# Fitting a helical minibinder to a YXWGXW repeat protein

The surface this binder covers has two kinds of terrain. One is a helix rich in alanine and leucine, with lysines at one end and a loop at the other. The other is a group of tryptophan-rich strands, bordered by prolines and arginines. Both belong to a YXWGXW repeat-containing protein from Acidobacteriaceae, and the sequence used may be just one domain of it.

Target sequence: MKKKWILTLAAAALLSTSAAFAQMVVRVAPPPPVVERRPIAPGPRYIWVDGYHRWVGQRYVWVPGRWTLPPRPGVMWVPGHWDARPGGWVWIPGHWR

The starting binder, 81 residues in three helices: SEEEAEELKSKIRIAIAVAQILREAFADREDVEKLDEVIELLREAYGEPDILNARESFVEIKGKLEDYIEYLLEEEEEEEQ

A model of the two together, with the target as the first chain:
Amino acid sequence: MKKKWILTLAAAALLSTSAAFAQMVVRVAPPPPVVERRPIAPGPRYIWVDGYHRWVGQRYVWVPGRWTLPPRPGVMWVPGHWDARPGGWVWIPGHWR
Amino acid sequence: SEEEAEELKSKIRIAIAVAQILREAFADREDVEKLDEVIELLREAYGEPDILNARESFVEIKGKLEDYIEYLLEEEEEEEQ
């Protein structure tokens, strides 16, 4: 059975949740990344996603790395990072490619 | 504000519903298990008291769901050839 219509509706529903976010510039530099020891992977298809520092309005907190399943076969994780810009720092989220 | 938090929660509920519908519709796929992770992460974002943290989490998680949808759409189009 063709399921393309379900996917089209799902995409439309998610588009309805899109709002322009003002890109937050954080004036405080992030701390160095935490060097993590990876726990044993839950299975052979899991990819390690490194932890990162998240800004919570007044300080950075460490979000631990984790094993996760890729959204589809054959993609690689591109890690997120804090990007230095005039005026401060901007979080560039990771993504699958 | 309280209105911004409720708007965000409404958006998260939509994403959860979408992920749940897709999990059922594509239950026969080997890679569908990643939607269980997406749903869990969305529920955590829904319960996050800091609206900025919740918003950033939501954007990240929505991106994962959108990427999966796009992948499935590409596969459906290839099967139509």

Nothing was tested at the bench: all structures and effects on binding are computed predictions. Each trial applied script-chosen replacements to the best design so far, called the reference.

## Trial 1: E56→Y

With E56→Y in helix 3, the binder was predicted to perform like the reference, which was still the starting design. Neither version had a reliable placement on the target, so there were no contacts to compare. The replacement was dropped.

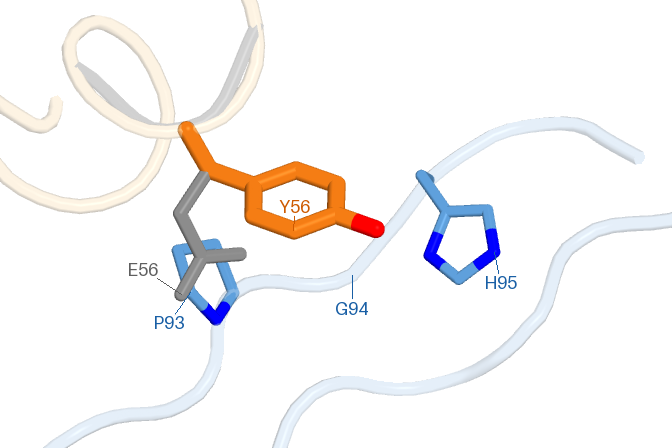
E56→Y near target P93, G94 and H95, with the old binder laid onto the new pose, the old side chain gray, the new one orange and target residues blue. The close-ups each come from a single predicted structure, whose polar contacts are dashed; some don't hold up in repeat predictions, and the text doesn't count them.

## Trial 2: E37→L

E37→L, in helix 2, came out as neutral for predicted affinity. Exchanging an acid for a hydrophobic side chain left the binder's placement unresolved, and E37 stayed.

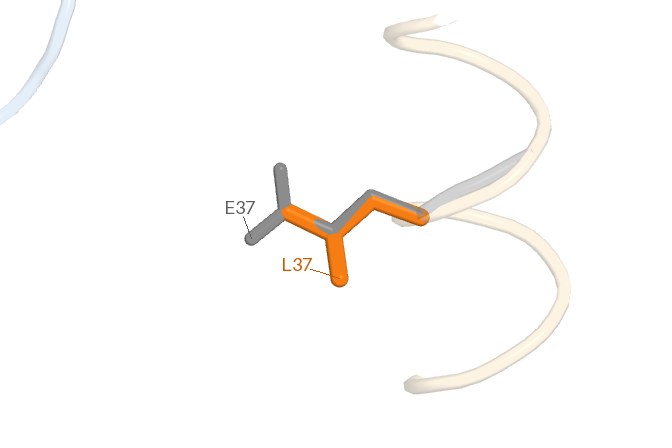
E37→L, with the old binder laid onto the new pose and no target residue close enough to draw.

## Trial 3: I21→V and E66→M

For the variant carrying I21→V and E66→M, modelled binding was on par with the reference. A smaller side chain in helix 1 and the loss of a charge in helix 3 still produced no trustworthy pose. Neither was kept.

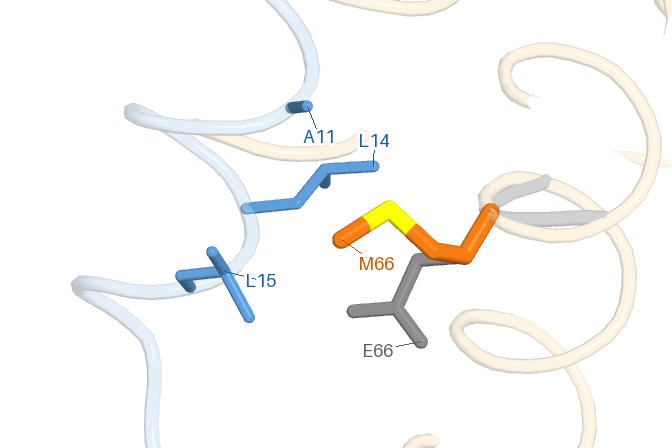
E66→M near target A11, L14 and L15, with the old binder laid onto the new pose.

## Trial 4: E37→P

Given E37→P, the binder was expected to do about as well as the reference. Proline usually disrupts a helix, but with no dependable pose before or after, the tie said little about what this position tolerates. The reference was unchanged.

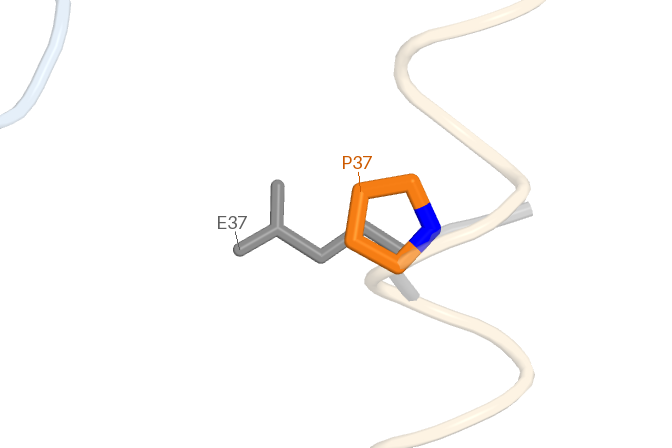
E37→P, with the old binder laid onto the new pose and no target residue near enough to show.

## Trial 5: D67→F

D67→F, in helix 3, enhanced predicted affinity. The aspartate version had no settled position, whereas the phenylalanine packed against target P71, R72, V75 and W96. Proline, valine and tryptophan offer nonpolar surfaces that suit an aromatic ring far more than a short, charged side chain, so F67 probably gave the binder an anchor. This became the reference.

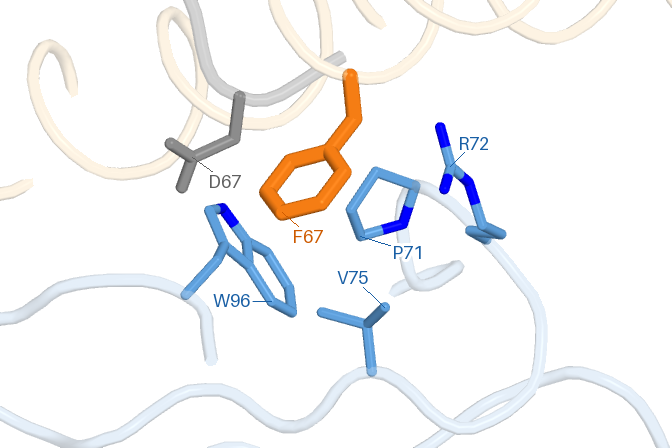
D67→F with target P71, R72, V75 and W96.

## Trial 6: E4→Q and E80→F

The variant with E4→Q and E80→F matched the reference in computed binding. In helix 1, E4 had grazed target A22, and Q4 only grazed F21 and A22. In helix 3, E80's salt bridge to target K4 gave way to F80 packing on target K2, while binder E74 gained a salt bridge to target R72. The gains and losses may have cancelled, and both replacements were set aside.

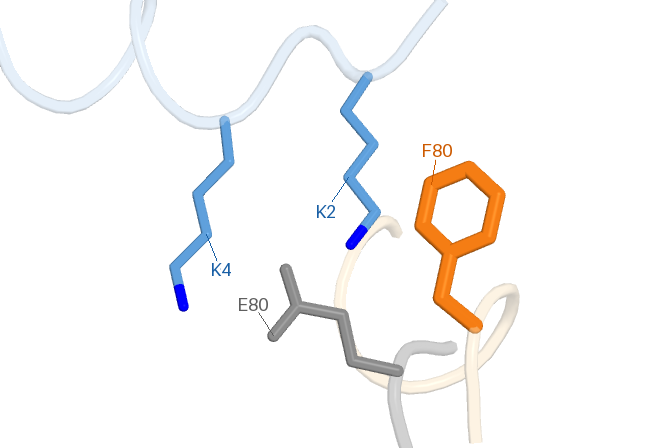
E80→F with target K2 and K4.

## Trial 7: K34→V

With K34→V in helix 2, the binder was predicted to outperform the reference by a wide margin. The lysine had hydrogen-bonded to the backbone of target P71, while the valine packed on target L69. Its neighbours joined in: binder E33 packed on L69 too, and binder E37 gained packing and a hydrogen bond with target T68.

A compact, nonpolar residue plausibly let helix 2 sit closer to this part of the target. Binder L8 and K11 lost contacts with target A19 and F21, evidently an affordable cost. V34 was carried forward.

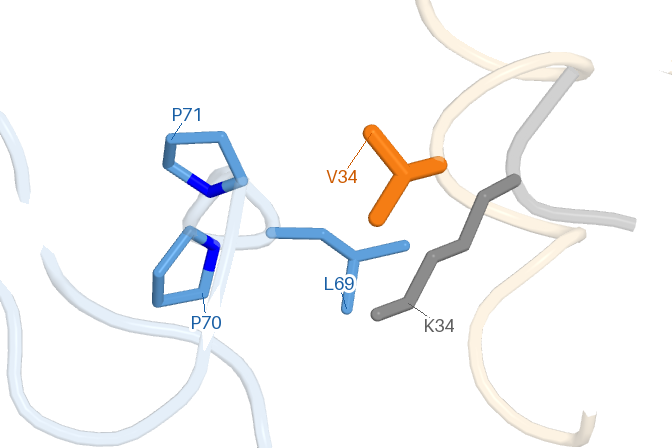
K34→V with target L69, P70 and P71.

## Trial 8: L73→W

L73→W, in helix 3, left predicted affinity about the same. Leucine had packed on target L7, and tryptophan reached both L7 and K4. Binder D28 and E76 picked up contacts with the target's N-terminal lysines, but binder E66 and I69 lost their packing on target L14 and A10. Contact seemed to shift along the target helix without net benefit, so L73 stayed.

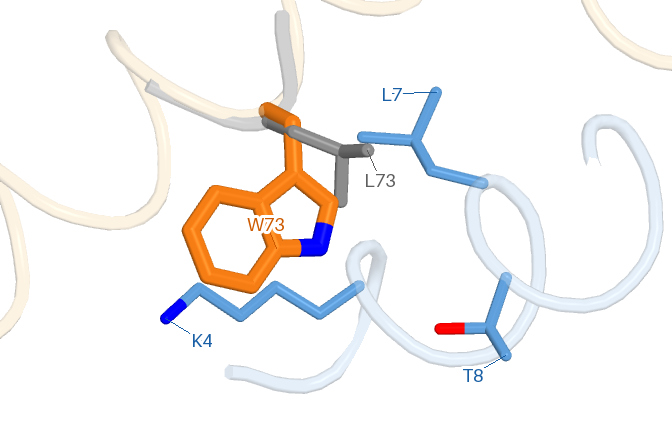
L73→W with target K4, L7 and T8.

## Trial 9: V18→P and L41→V

Modelled binding of the V18→P and L41→V variant was level with the reference. In helix 1, V18 had packed on target A10 and L14, and proline kept only A10. In helix 2, L41's faint contact with target R66 disappeared. Binder L22 gained packing on target I6 and L7, perhaps compensating, while binder N53 and S57 lost hydrogen bonds to target R54. The pair was not retained.

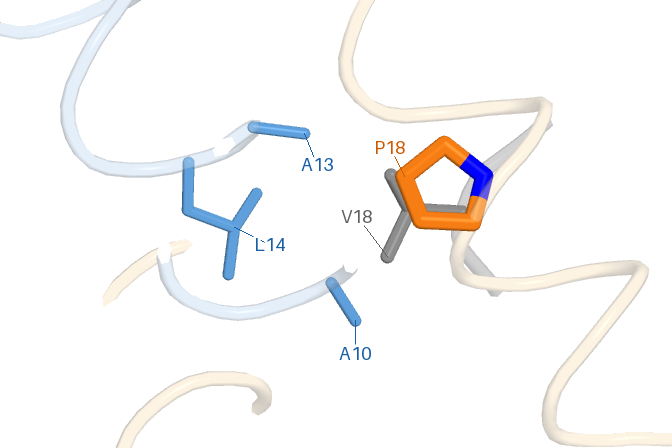
V18→P with target A10, A13 and L14.

## Trial 10: L41→Y

Carrying L41→Y, the binder was predicted to perform much like the reference. Where leucine had only brushed target R66, tyrosine packed against it and formed a hydrogen bond, as its ring and hydroxyl are well suited to do. Binder D28 and E60 also gained contacts with target K3 and W77. These additions do not explain the tie, and L41 remained.

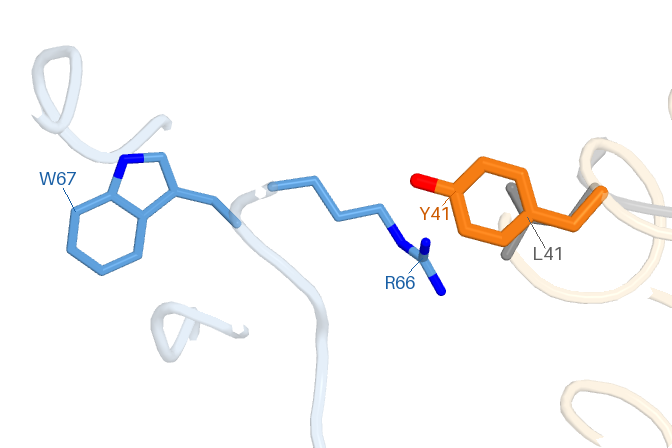
L41→Y with target R66 and W67.

## Trial 11: K64→R

K64→R, in helix 3, sharply reduced predicted affinity. The lysine had hydrogen-bonded to target T68 and the backbone of L69, and packed on P71 and W96. Arginine held on to T68 and W96 but lost the other two. Elsewhere, binder I21 gained target I6 and binder E66 lost target L14.

Both residues are positive, so the difference was probably shape: lysine's compact amino tip may fit where arginine's broad, flat end cannot. K64 was kept.

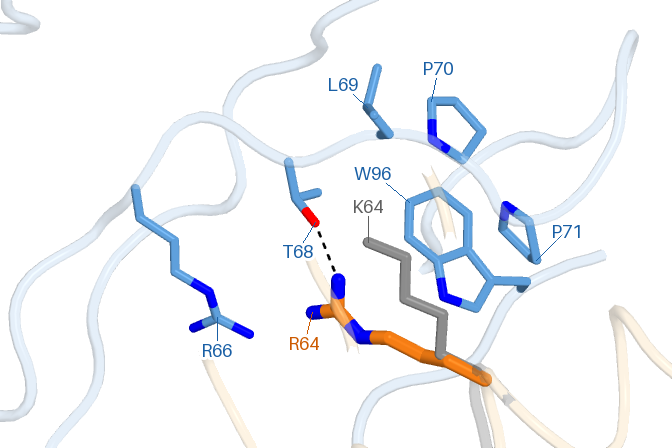
K64→R with target R66, T68, L69, P70, P71 and W96.

## Trial 12: E33→Y and E37→I

For the variant combining E33→Y and E37→I in helix 2, computed binding was weaker than the reference's. E33 had formed a salt bridge with target R45 and packed on L69. E37 had formed one with target R66, along with hydrogen bonds to T68 and the L69 backbone. Neither new residue kept steady contact, and binder V34 lost target L69 as well.

Removing two acids that faced arginines likely loosened helix 2, though the blame cannot be divided between them. The earlier neutral replacements at position 37 had been made before the binder had a defined pose. Both glutamates stayed.

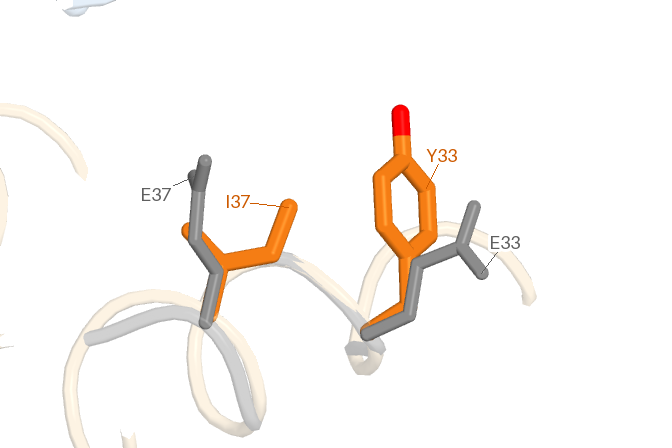
E37→I and E33→Y, with the old binder laid onto the new pose and no target residue close enough to draw.

## Trial 13: I69→L

With I69→L in helix 3, the binder was expected to match the reference. Leucine preserved isoleucine's packing on target L7 and A10 and added A11. Binder E76 gained target L7, while binder E66 and E77 lost packing on target L14 and K4. Either aliphatic shape seemed adequate against this greasy helix, and I69 was left in place.

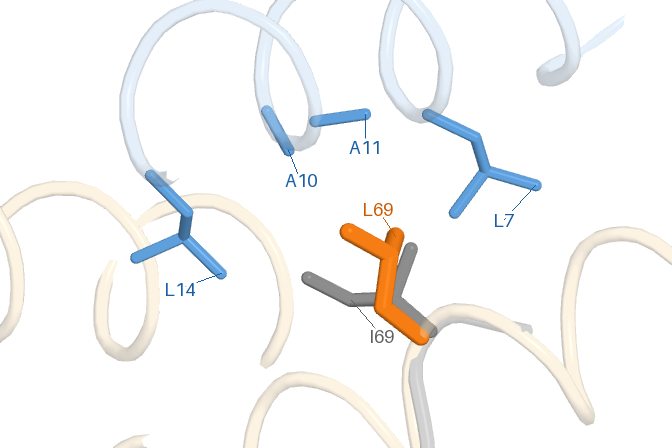
I69→L with target L7, A10, A11 and L14.

## Trial 14: E7→L and K11→Y

E7→L and K11→Y, both in helix 1, together raised predicted affinity. Binder E7 had made no lasting contact, but the leucine packed on target F21. Binder K11 had packed on target T17, and tyrosine extended that to A19 and F21. Binder L8 also regained F21.

Replacing two charges with a leucine and an aromatic ring probably built a better seat for that phenylalanine, although neither replacement was tested alone. Further away, binder N53 traded its hydrogen bonds to target R54 for one to the W55 backbone. The pair entered the reference.

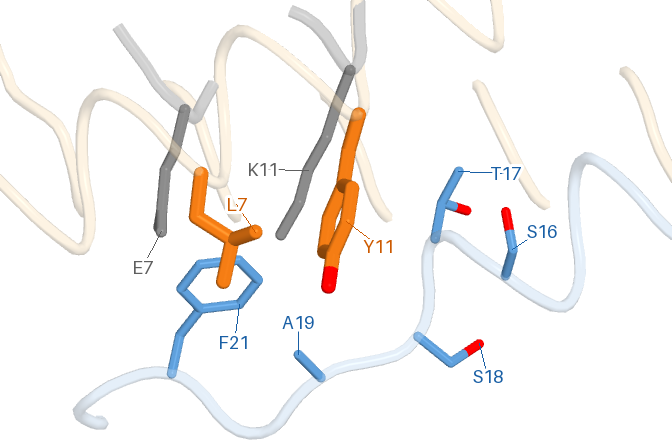
K11→Y and E7→L with target S16, T17, S18, A19 and F21.

## Trial 15: E30→D and L73→W

The variant with E30→D and L73→W was on par with the reference in modelled binding. In a binder loop, E30 had only skimmed target R45, whereas D30 hydrogen-bonded to it through the backbone. W73 again added target K4 to the existing L7 contact, and binder E76 and E80 packed on K4 too. As in trial 8, more contact at this end brought no evident advantage, and neither replacement was kept.

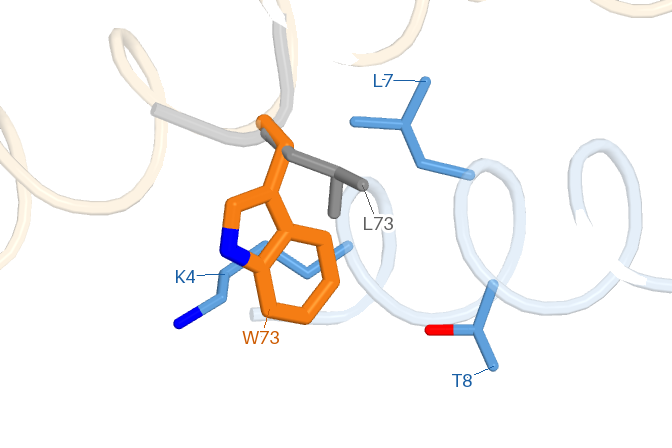
L73→W with target K4, L7 and T8.

## Trial 16: L65→W

With L65→W in helix 3, the binder was predicted to fall far short of the reference. Both side chains packed on target L14, so the telling changes lay elsewhere. In helix 1, binder L7 lost target F21, and binder I14 lost target A13 and T17. The bulky ring may have pushed that helix out of position, a cost that new contacts with target P71 and R54 did not offset. L65 stayed.

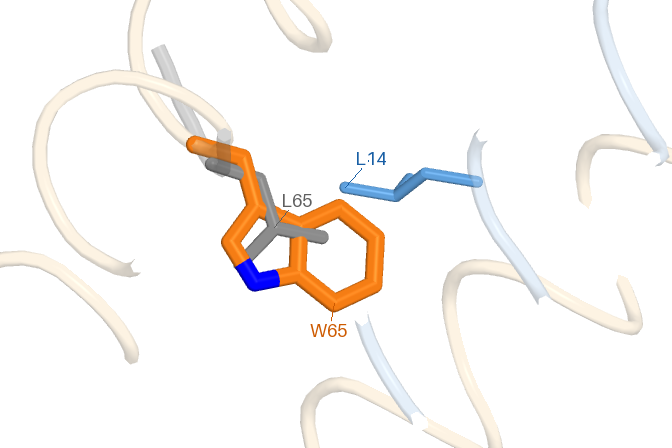
L65→W with target L14.

## Trial 17: E56→N and G63→Q

E56→N and G63→Q, both in helix 3, jointly enhanced predicted affinity. E56 had packed on target W91, and asparagine added P93. G63 had made no persistent contact, while glutamine packed on target H95 and W96 and hydrogen-bonded to the W96 backbone. Binder F67 lost its contact with target R72.

Neutral amides can lie against rings while still offering hydrogen bonds, which may suit this stretch, but the two contributions were not separated. Both replacements were kept.

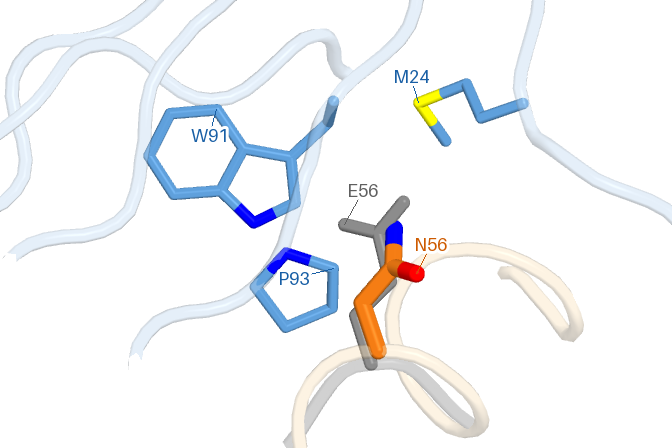
E56→N with target M24, W91 and P93.

## The resulting design

The best design overall came from trial 17 and carried E7→L, K11→Y, K34→V, E56→N, G63→Q and D67→F. Its predicted binding was far better than that of the start, and its interface was modelled with confidence.

Final sequence: SEEEAELLKSYIRIAIAVAQILREAFADREDVEVLDEVIELLREAYGEPDILNARNSFVEIKQKLEFYIEYLLEEEEEEEQ

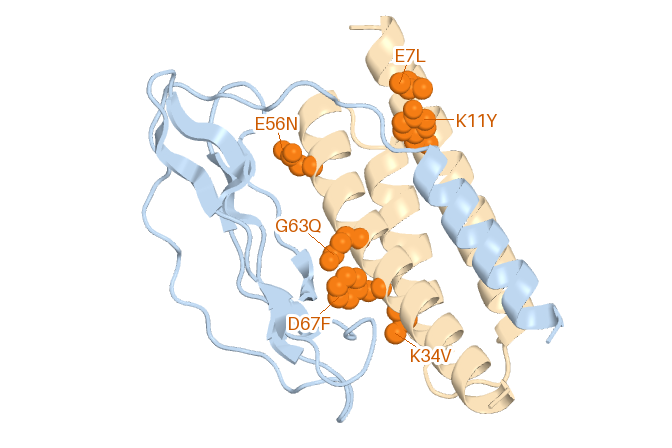
The whole final complex, with the target pale blue, the binder pale orange and side chains that differ from the start as orange spheres.

## What this target wants from a binder

Around target P71, V75 and W96, the predictions favor an aromatic ring at binder position 67 and lysine at 64. Next to these, they favor a compact hydrophobic residue at binder position 34 against target L69, flanked by glutamates at 33 and 37 facing target R45 and R66.

Two further patches were improved by paired replacements. Leucine at binder position 7 and tyrosine at 11 covered the area around target F21, and neutral amides at binder positions 56 and 63 met the stretch from target W91 to W96. Along the target helix, medium-sized aliphatic residues at binder positions 65, 69 and 73 appeared sufficient.

The predictions argue against arginine at binder position 64, tryptophan at 65, and exchanging both glutamates at 33 and 37 for hydrophobic residues. Larger rings at binder positions 41 and 73 added contacts with no expected gain in binding.